Engineer: This site on a putative transcriptional regulator from Streptococcus mixes nonpolar side chains with acids, lysines and amides. How does a minibinder cover the oily parts while giving partners to the polar groups it shields from water?

The target sequence is: MYQGNNKIALASKQQIMDTFLNLLKQQAFVDISISLICRQAKVSRQTFYSIYQSKENIILNILQEQEIFALEQLPAGQVLDLAFFCSKFSFYLKGNTAFLKLLNSHHLLYLLYETLYDELKNAEAFLPQVQKVDRDYAASFLASALMGITNSYIQTNGRQSQTELANKMLQLFQGNFLK

The 67-residue starting binder, our first parent sequence, is: RRRFVRAFFRRFFLFLRINKILLDDDDDGGDDNEDDLEDAAEQAAQMLAFFFEYLRNEDDRDDDDDR

Backbone model:
């Protein structure tokens, strides 16, 4: 826990994140300058650039650290079954509703798509039955489908329970409604 | 084992921190924030329940291995 350089860097990283999230509650993403963030977080611009490089990367770092599917909890090489997949994503939506609403209001939900696409494309455990030539299509399709669920969840003001969301996702991914 | 515990607490404290900031009582978010606060509290409880169940299962497995 006490590591000199790591402790200082982690404190600055957290202070920048906290400051930026509070600013997003008060004003539009496009109006928040890096100078404003640094001044209110009491960090240098050099420190900001060494940690994040951009405003968008603050959000991307949150999404990456959330570990939406928590893949390290699964045996290596195991295929995620559909029910587990739906359960994990619905759990994420219910726990992060305020954050996702914030991203939506600032037109930043595309960063969730990029995070989901990256995880799905690069994780061997998600798509073991998909040939390598088709992985981009499969990852794009799944990430887009998850974004569709996310948009509907936000538009209904997050009223569904975790179980209701998991069941809706399962029915949609099974595809029977089109046949 | 220890990587699992560290990863859990990193995710758990990030979860608590983000929701604390976004659902602060000083906001004008009134009624909309109440449902989100209840959801966040319920999710925090579920995260802890899963974690302690994991720890209990690890203790039971270790005891079985010693027999």
């Amino acid at each position: 826990m006490y590591q000199g350089n790591n402790k200082i860097a982690l404190a600055s990283k957290q202070q920048i994140m906290d400051t930026f999230l509070n600013l997003l509650k008060q004003q539009a993403f496009v109006d928040i300058s890096i100078s404003l963030i640094c001044r209110q977080a009491k960090v240098s611009r050099q420190t900001f650039y060494s940690i994040y490089q951009s405003k968008e990367n603050i959000i991307l770092n949150i999404l990456q650290e959330q570990e939406i599917f928590a893949l390290e909890q699964l045996p290596a090489g195991q295929v995620l079954d559909l029910a587990f997949f739906c359960s994990k994503f619905s759990f994420y939506l219910k726990g992060n509703t305020a954050f996702l609403k914030l991203l939506n209001s600032h037109h930043l939900l595309y960063l969730l798509y990029e995070t989901l696409y990256d995880e799905l494309k690069n994780a061997e455990a998600f798509l073991p039955q998909v040939q390598k030539v088709d992985r981009d299509y499969a990852a794009s399709f799944l990430a887009s489908a998850l974004m569709g669920i996310t948009n509907s969840y936000i538009q209904t003001n997050g009223r569904q329970s975790q179980t209701e969301l998991a069941n809706k996702m399962l029915q949609l991914f099974q595809g029977n409604f089109l046949k | 084992r220890r990587r699992f515990v560290r990863a859990f607490f990193r995710r758990f404290f990030l979860f608590l921190r983000i929701n604390k900031i976004l659902l602060d009582d000083d906001d004008d978010g009134g009624d909309d924030n109440e449902d989100d606060l209840e959801d966040a509290a319920e999710q925090a409880a579920q995260m802890l329940a899963f974690f302690f169940e994991y720890l209990r299962n690890e203790d039971d497995r270790d005891d079985d291995d010693d027999r």

Analyst: We can judge that by comparing each mutant with the parent sequence, meaning the best design so far. All structures and binding effects here are computed, and only experiments could confirm them.

Engineer: What does L22D+D39Y do to the binder?

Analyst: It is predicted to bind far worse. In the parent sequence, L22 on the first helix nestles against target K25, A98, F99 and L102, while D39 on the second forms a salt bridge with target K94. The mutant cannot be placed reliably. Burying an acid among nonpolar groups is probably costly, but removing the bridge may also matter.

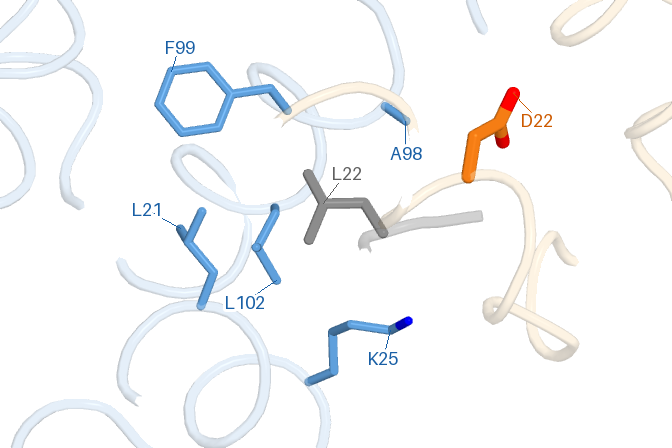
Binder L22D is shown near target A98, F99 and L102, with the old side chain gray, the new one orange and target residues blue. Throughout, dashed lines are the polar contacts of just the one model drawn; the description keeps to bonds found in a majority of the models.

Engineer: How about R17P+D36N?

Analyst: That scores far below the parent sequence. Binder R17 normally pairs with target D18, and binder D36 with target K101. Both charges are removed, and no dependable binding arrangement emerges. I suspect the proline most, since it lacks the backbone hydrogen needed to continue the first helix's hydrogen bonding.

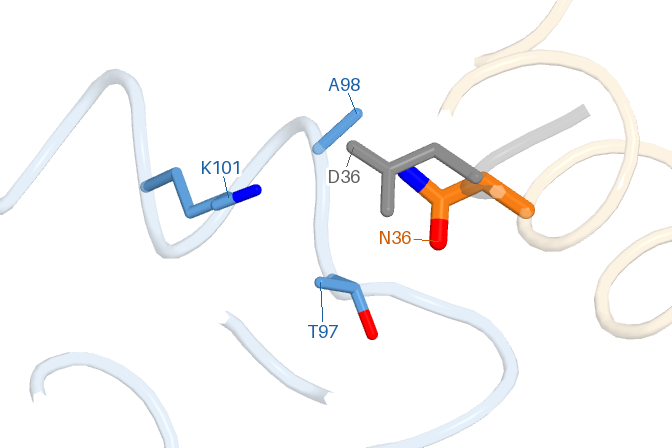
Binder D36N is shown with target T97, A98 and K101.

Engineer: And F15D+N19D?

Analyst: It is expected to be a much weaker binder. Binder F15 rests on target G95, and binder N19 hydrogen-bonds to that glycine's backbone. In the mutant, D15 bonds to target Q66 instead, and D19 only grazes the glycine. Aspartate cannot donate a hydrogen bond as asparagine does, and this close approach to the backbone probably suits neutral groups better.

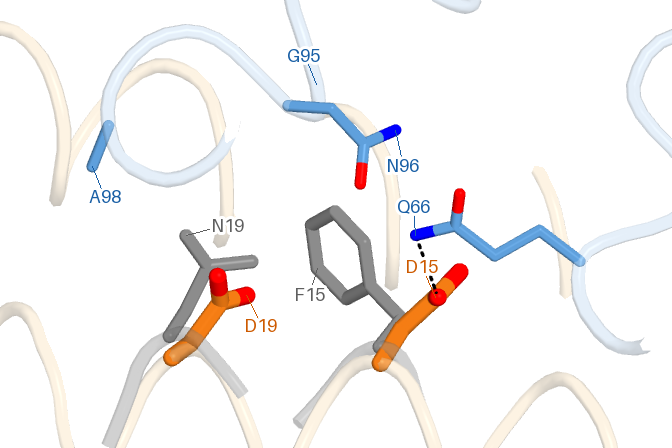
Binder F15D+N19D is shown with target Q66, G95, N96 and A98.

Engineer: What happens with R10H+D27K?

Analyst: The pair is predicted to be harmless, without a gain. Binder position 10 trades a salt bridge to target E67 for packing and a hydrogen bond with target E65. In the binder's loop, K27 gives up the aspartate's bridge to target K25. Neither bridge appears essential in this setting.

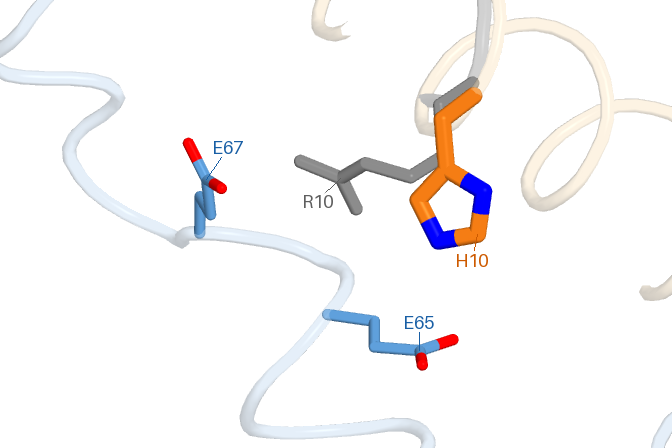
Binder R10H is shown with target E65 and E67.

Engineer: Where does L14A+L23M land?

Analyst: It scores below the parent sequence. Binder L14 lies against target M17, E65 and Q66, whereas the short alanine holds no lasting contact. Binder M23 only brushes target A98, where leucine packs. The binder's R10 salt bridge and N19 hydrogen bond also disappear, so reduced packing may unsettle the helix, though either replacement could be responsible.

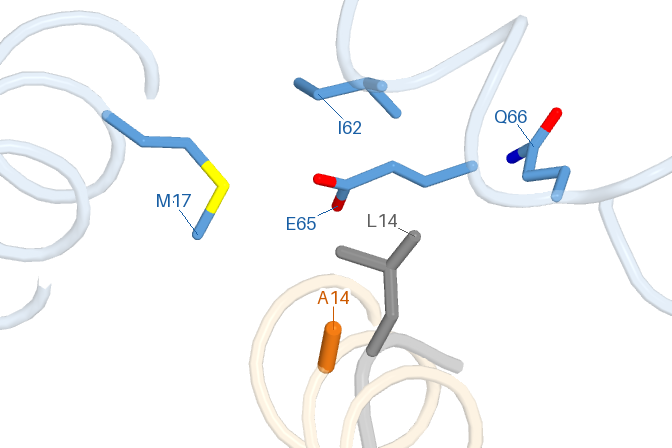
Binder L14A is shown with target M17, I62, E65 and Q66.

Engineer: What about F4W+I18V?

Analyst: Predicted binding is about the same. Binder W4 leans on target Q73, as phenylalanine does. Binder V18 keeps target F99 but exchanges I62 for the target's M17 and L21. Valine is branched and nonpolar like isoleucine, which may be all this patch needs.

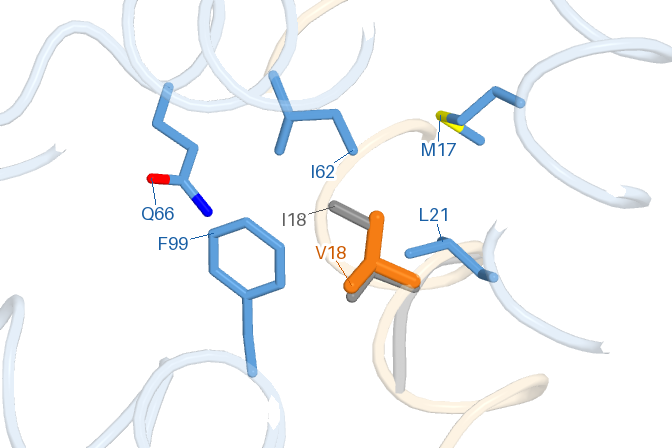
Binder I18V is shown with target M17, L21, I62 and F99.

Engineer: How does R11V+R17S fare?

Analyst: It scores level with the parent sequence. The binder loses its arginine bridges from these positions to target E67 and D18. However, V11 still touches target E67, and S17 hydrogen-bonds to target Q14 and D18. Those contacts may compensate, especially as salt bridges exposed to water often contribute little.

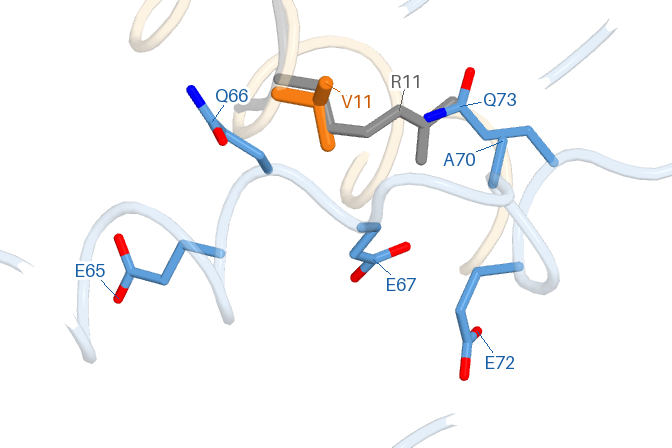
Binder R11V is shown with target Q66, E67 and Q73.

Engineer: And F4Y+I18V?

Analyst: That is computed to be neutral. Binder Y4 retains the contact with target Q73, and V18 again meets target M17, L21 and F99. Binder L14 now reaches target I62, perhaps covering what the shorter valine leaves open.

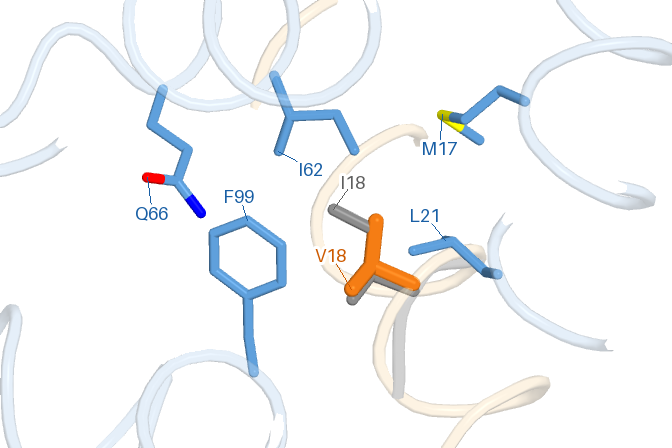
Binder I18V appears beside target M17, L21, I62 and F99.

Engineer: What comes of F15Y+L22H?

Analyst: It is predicted to be very harmful. The parent's F15 covers target G95 and its L22 sits against target A98, F99 and L102, but the mutant's placement is too uncertain to describe. A polar residue at binder position 22 again accompanies a large loss, although tyrosine's added hydroxyl could also fit poorly.

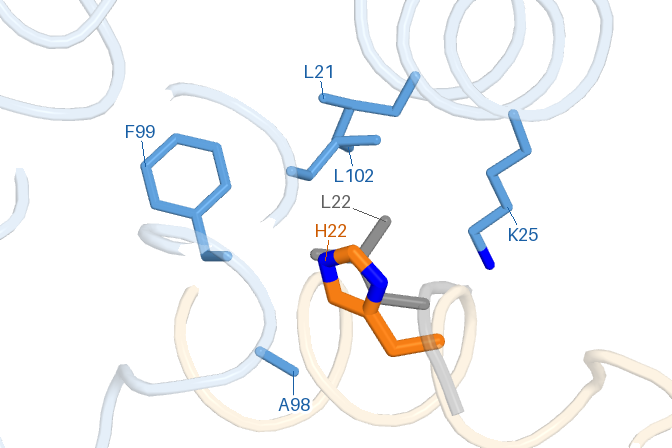
Binder L22H is shown with target K25, A98, F99 and L102.

Engineer: What is the prediction for R17H+L23R?

Analyst: It is expected to be a weaker binder. Binder H17 swaps the salt bridge for hydrogen bonds to target Q14 and D18, while R23 loses leucine's hold on target A98. Serine makes similar bonds at position 17 in a neutral mutant, so suspicion falls on L23R. As in the mutant containing L23M, the binder's R10 bridge and N19 hydrogen bond vanish.

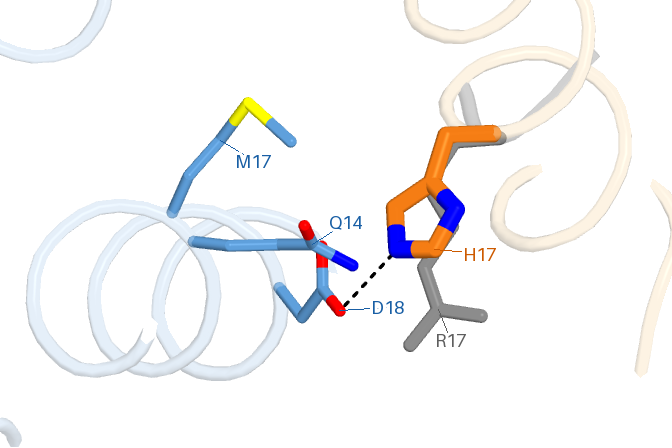
Binder R17H is shown with target Q14, M17 and D18.

Engineer: What does D35R+D36I do?

Analyst: It is predicted to bind better, and becomes the parent sequence. On the second helix, D35 has no stable partner, but R35 lies along target R159 and hydrogen-bonds to the backbone of target N157 and G158. Binder I36 stays against target T97 while giving up the bridge to target K101, and binder D32 gains contact with target N157.

Arginine's reach and hydrogen-bond donors may outweigh the nearby positive charges of target K94 and R159. Still, its contribution cannot be separated from the isoleucine's.

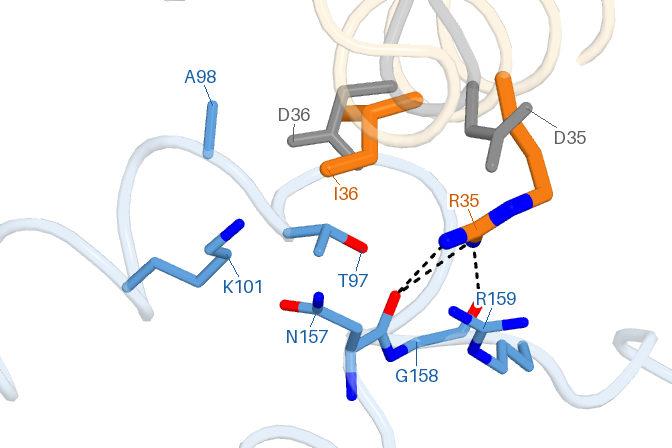
Binder D35R+D36I is shown with target T97, K101, N157, G158 and R159.

Engineer: How does F4Y+I18V behave on this parent sequence?

Analyst: It scores about the same and is not kept. Binder Y4 touches target E72 as well as Q73. Valine again shifts from target I62 toward target M17 and L21, with binder L14 picking up I62. The packing seems to be redistributed without a net gain.

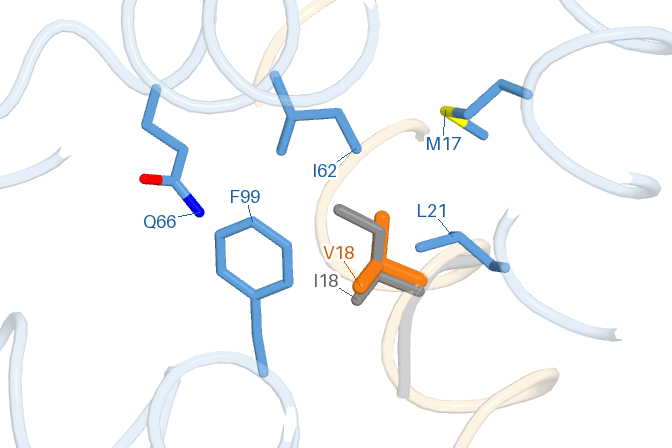
Binder I18V is drawn among target M17, L21, I62 and F99.

Engineer: And F15H+Q43T?

Analyst: This mutant is computed to be favorable, and is carried forward as the parent sequence. Binder H15 covers target G95 as phenylalanine does. Binder T43 keeps target F91 and G95, but loses glutamine's contact with target K94 and hydrogen bond to target Q162. The contacts do not explain the gain. Smaller side chains might fit more comfortably around the glycine, but neither replacement appears alone.

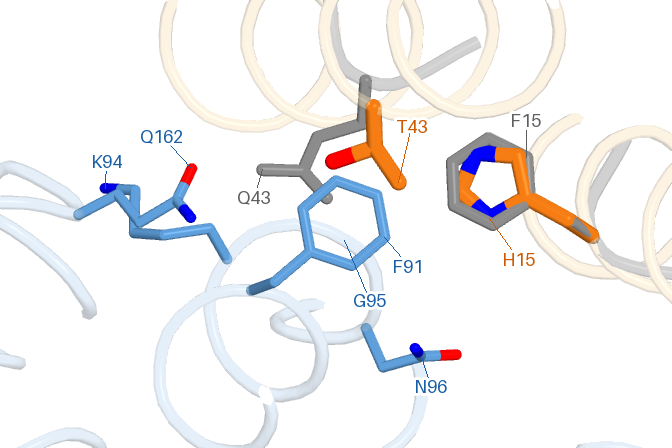
Binder F15H+Q43T is shown with target F91, K94, G95 and Q162.

Engineer: What about E42D+D59L?

Analyst: Predicted binding is essentially unchanged. Both positions lie on the binder's second helix, and neither engages the target consistently before or after, which probably explains the indifference.

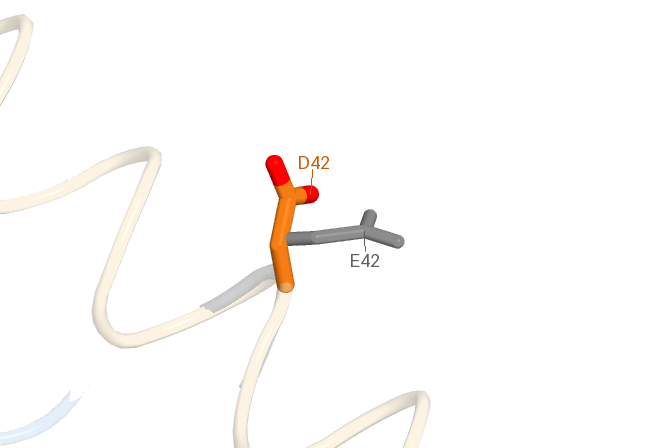
Binder E42D is shown, with no target residue near enough to draw.

Engineer: How does A7S+Y54R compare?

Analyst: It scores alongside the parent sequence. Binder A7 only skims target Q73, whereas S7 hydrogen-bonds to target E67 and Q73. Binder R54 keeps tyrosine's contact with target P75 and adds bonds to the backbone of target Q73 and L74. These new bonds may merely repay the cost of displacing water.

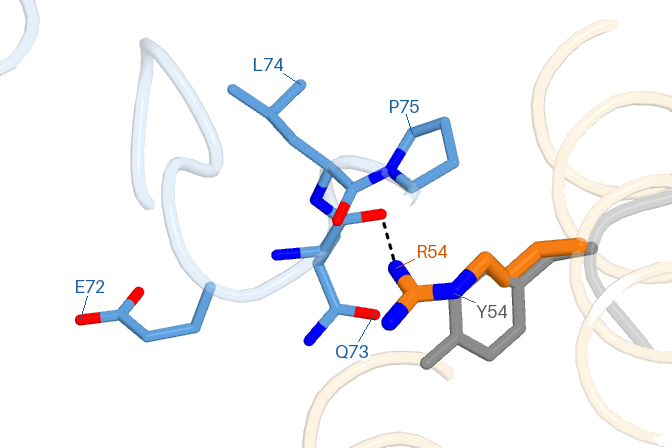
Binder Y54R is shown with target Q73, L74 and P75.

Engineer: What follows from N33V+D66R?

Analyst: The pair is predicted to be harmless but no help. Binder position 33 is in the second helix and 66 is in the tail. Neither has a lasting target partner in either form, so their altered chemistry seems to go unfelt.

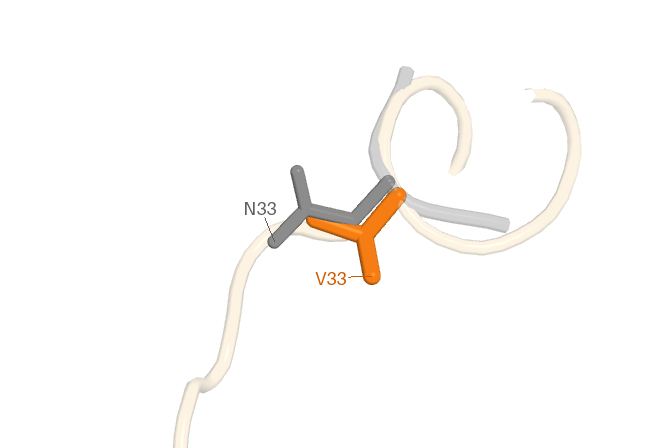
Binder N33V is shown, with no target residue within drawing range.

Engineer: And Y54R+D64R?

Analyst: It is expected to bind about as well as the parent sequence. Here binder R54 trades tyrosine's packing against target P75 for a hydrogen bond to the backbone of target L74, apparently an even exchange. Binder position 64 remains unengaged with either charge.

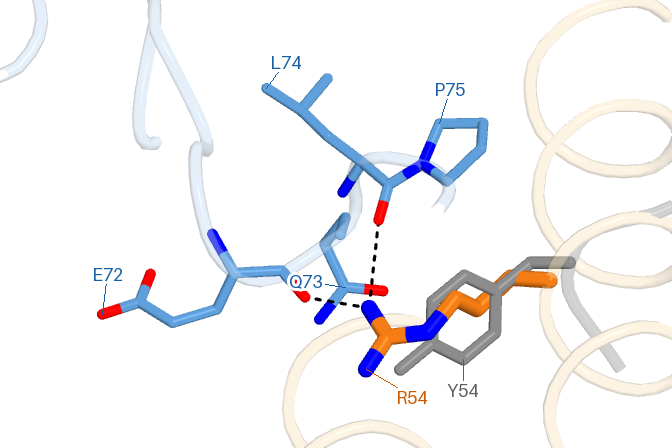
Binder Y54R appears beside target Q73, L74 and P75.

Engineer: What does A7L+R11Q give?

Analyst: It is computed to be neutral. Binder L7, like alanine, makes only glancing contact. Binder Q11 keeps arginine's hydrogen bond to target Q73 and adds one to the backbone of target Q66, but no longer packs against target E67 or Q73. Binder R3 gains a salt bridge to target E72. This polar stretch seems to accept several arrangements equally.

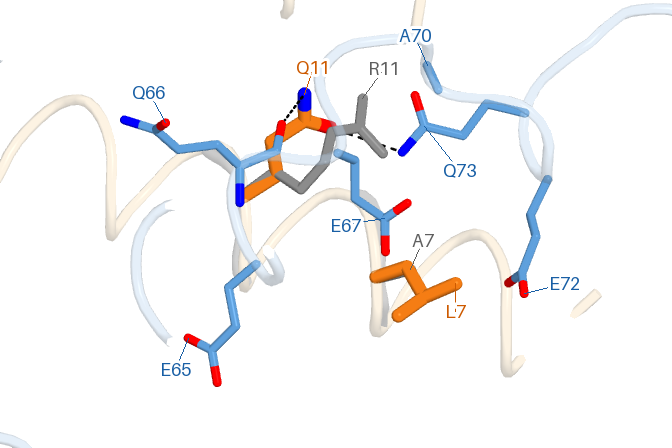
Binder A7L+R11Q is shown with target Q66, E67, E72 and Q73.

Engineer: Which design comes out best overall?

Analyst: The one carrying F15H+D35R+D36I+Q43T, which scores above the start and has a confidently predicted interface. Its sequence is: RRRFVRAFFRRFFLHLRINKILLDDDDDGGDDNERILEDAAETAAQMLAFFFEYLRNEDDRDDDDDR

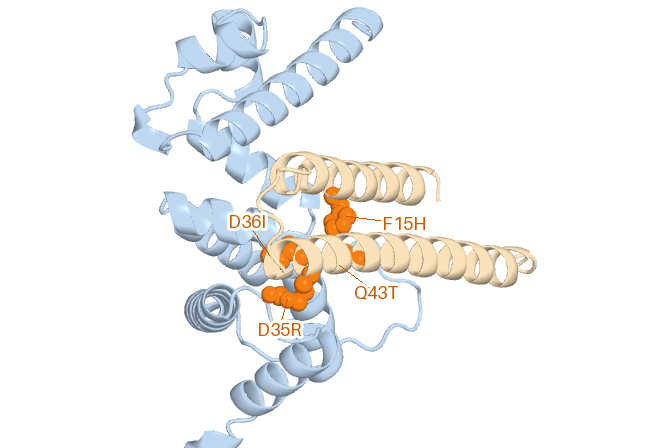
The whole final complex is shown with the target pale blue, the binder pale orange and side chains that differ from the start as orange spheres.

Engineer: So what does this target want from a binder?

Analyst: The predictions favor a nonpolar face on the first helix: L14 against target M17, isoleucine or valine at 18 against target F99, L22 among target A98, F99 and L102, and L23 beside target A98. Around target G95 and F91, they favor the binder's H15 and compact T43 together, with N19 bonding to the glycine backbone. They also favor R35 reaching the backbone of target N157 and G158, combined with nonpolar I36 against target T97. Binder positions 4, 7, 10, 11 and 54 are more permissive, and extra hydrogen bonds there bring no predicted gain.

Because the replacements come in pairs, individual preferences remain inferences. With that limit, the predictions argue against polar or charged residues at binder position 22, acids at 15 and 19, proline within the first helix, and giving up the leucines at 14 and 23.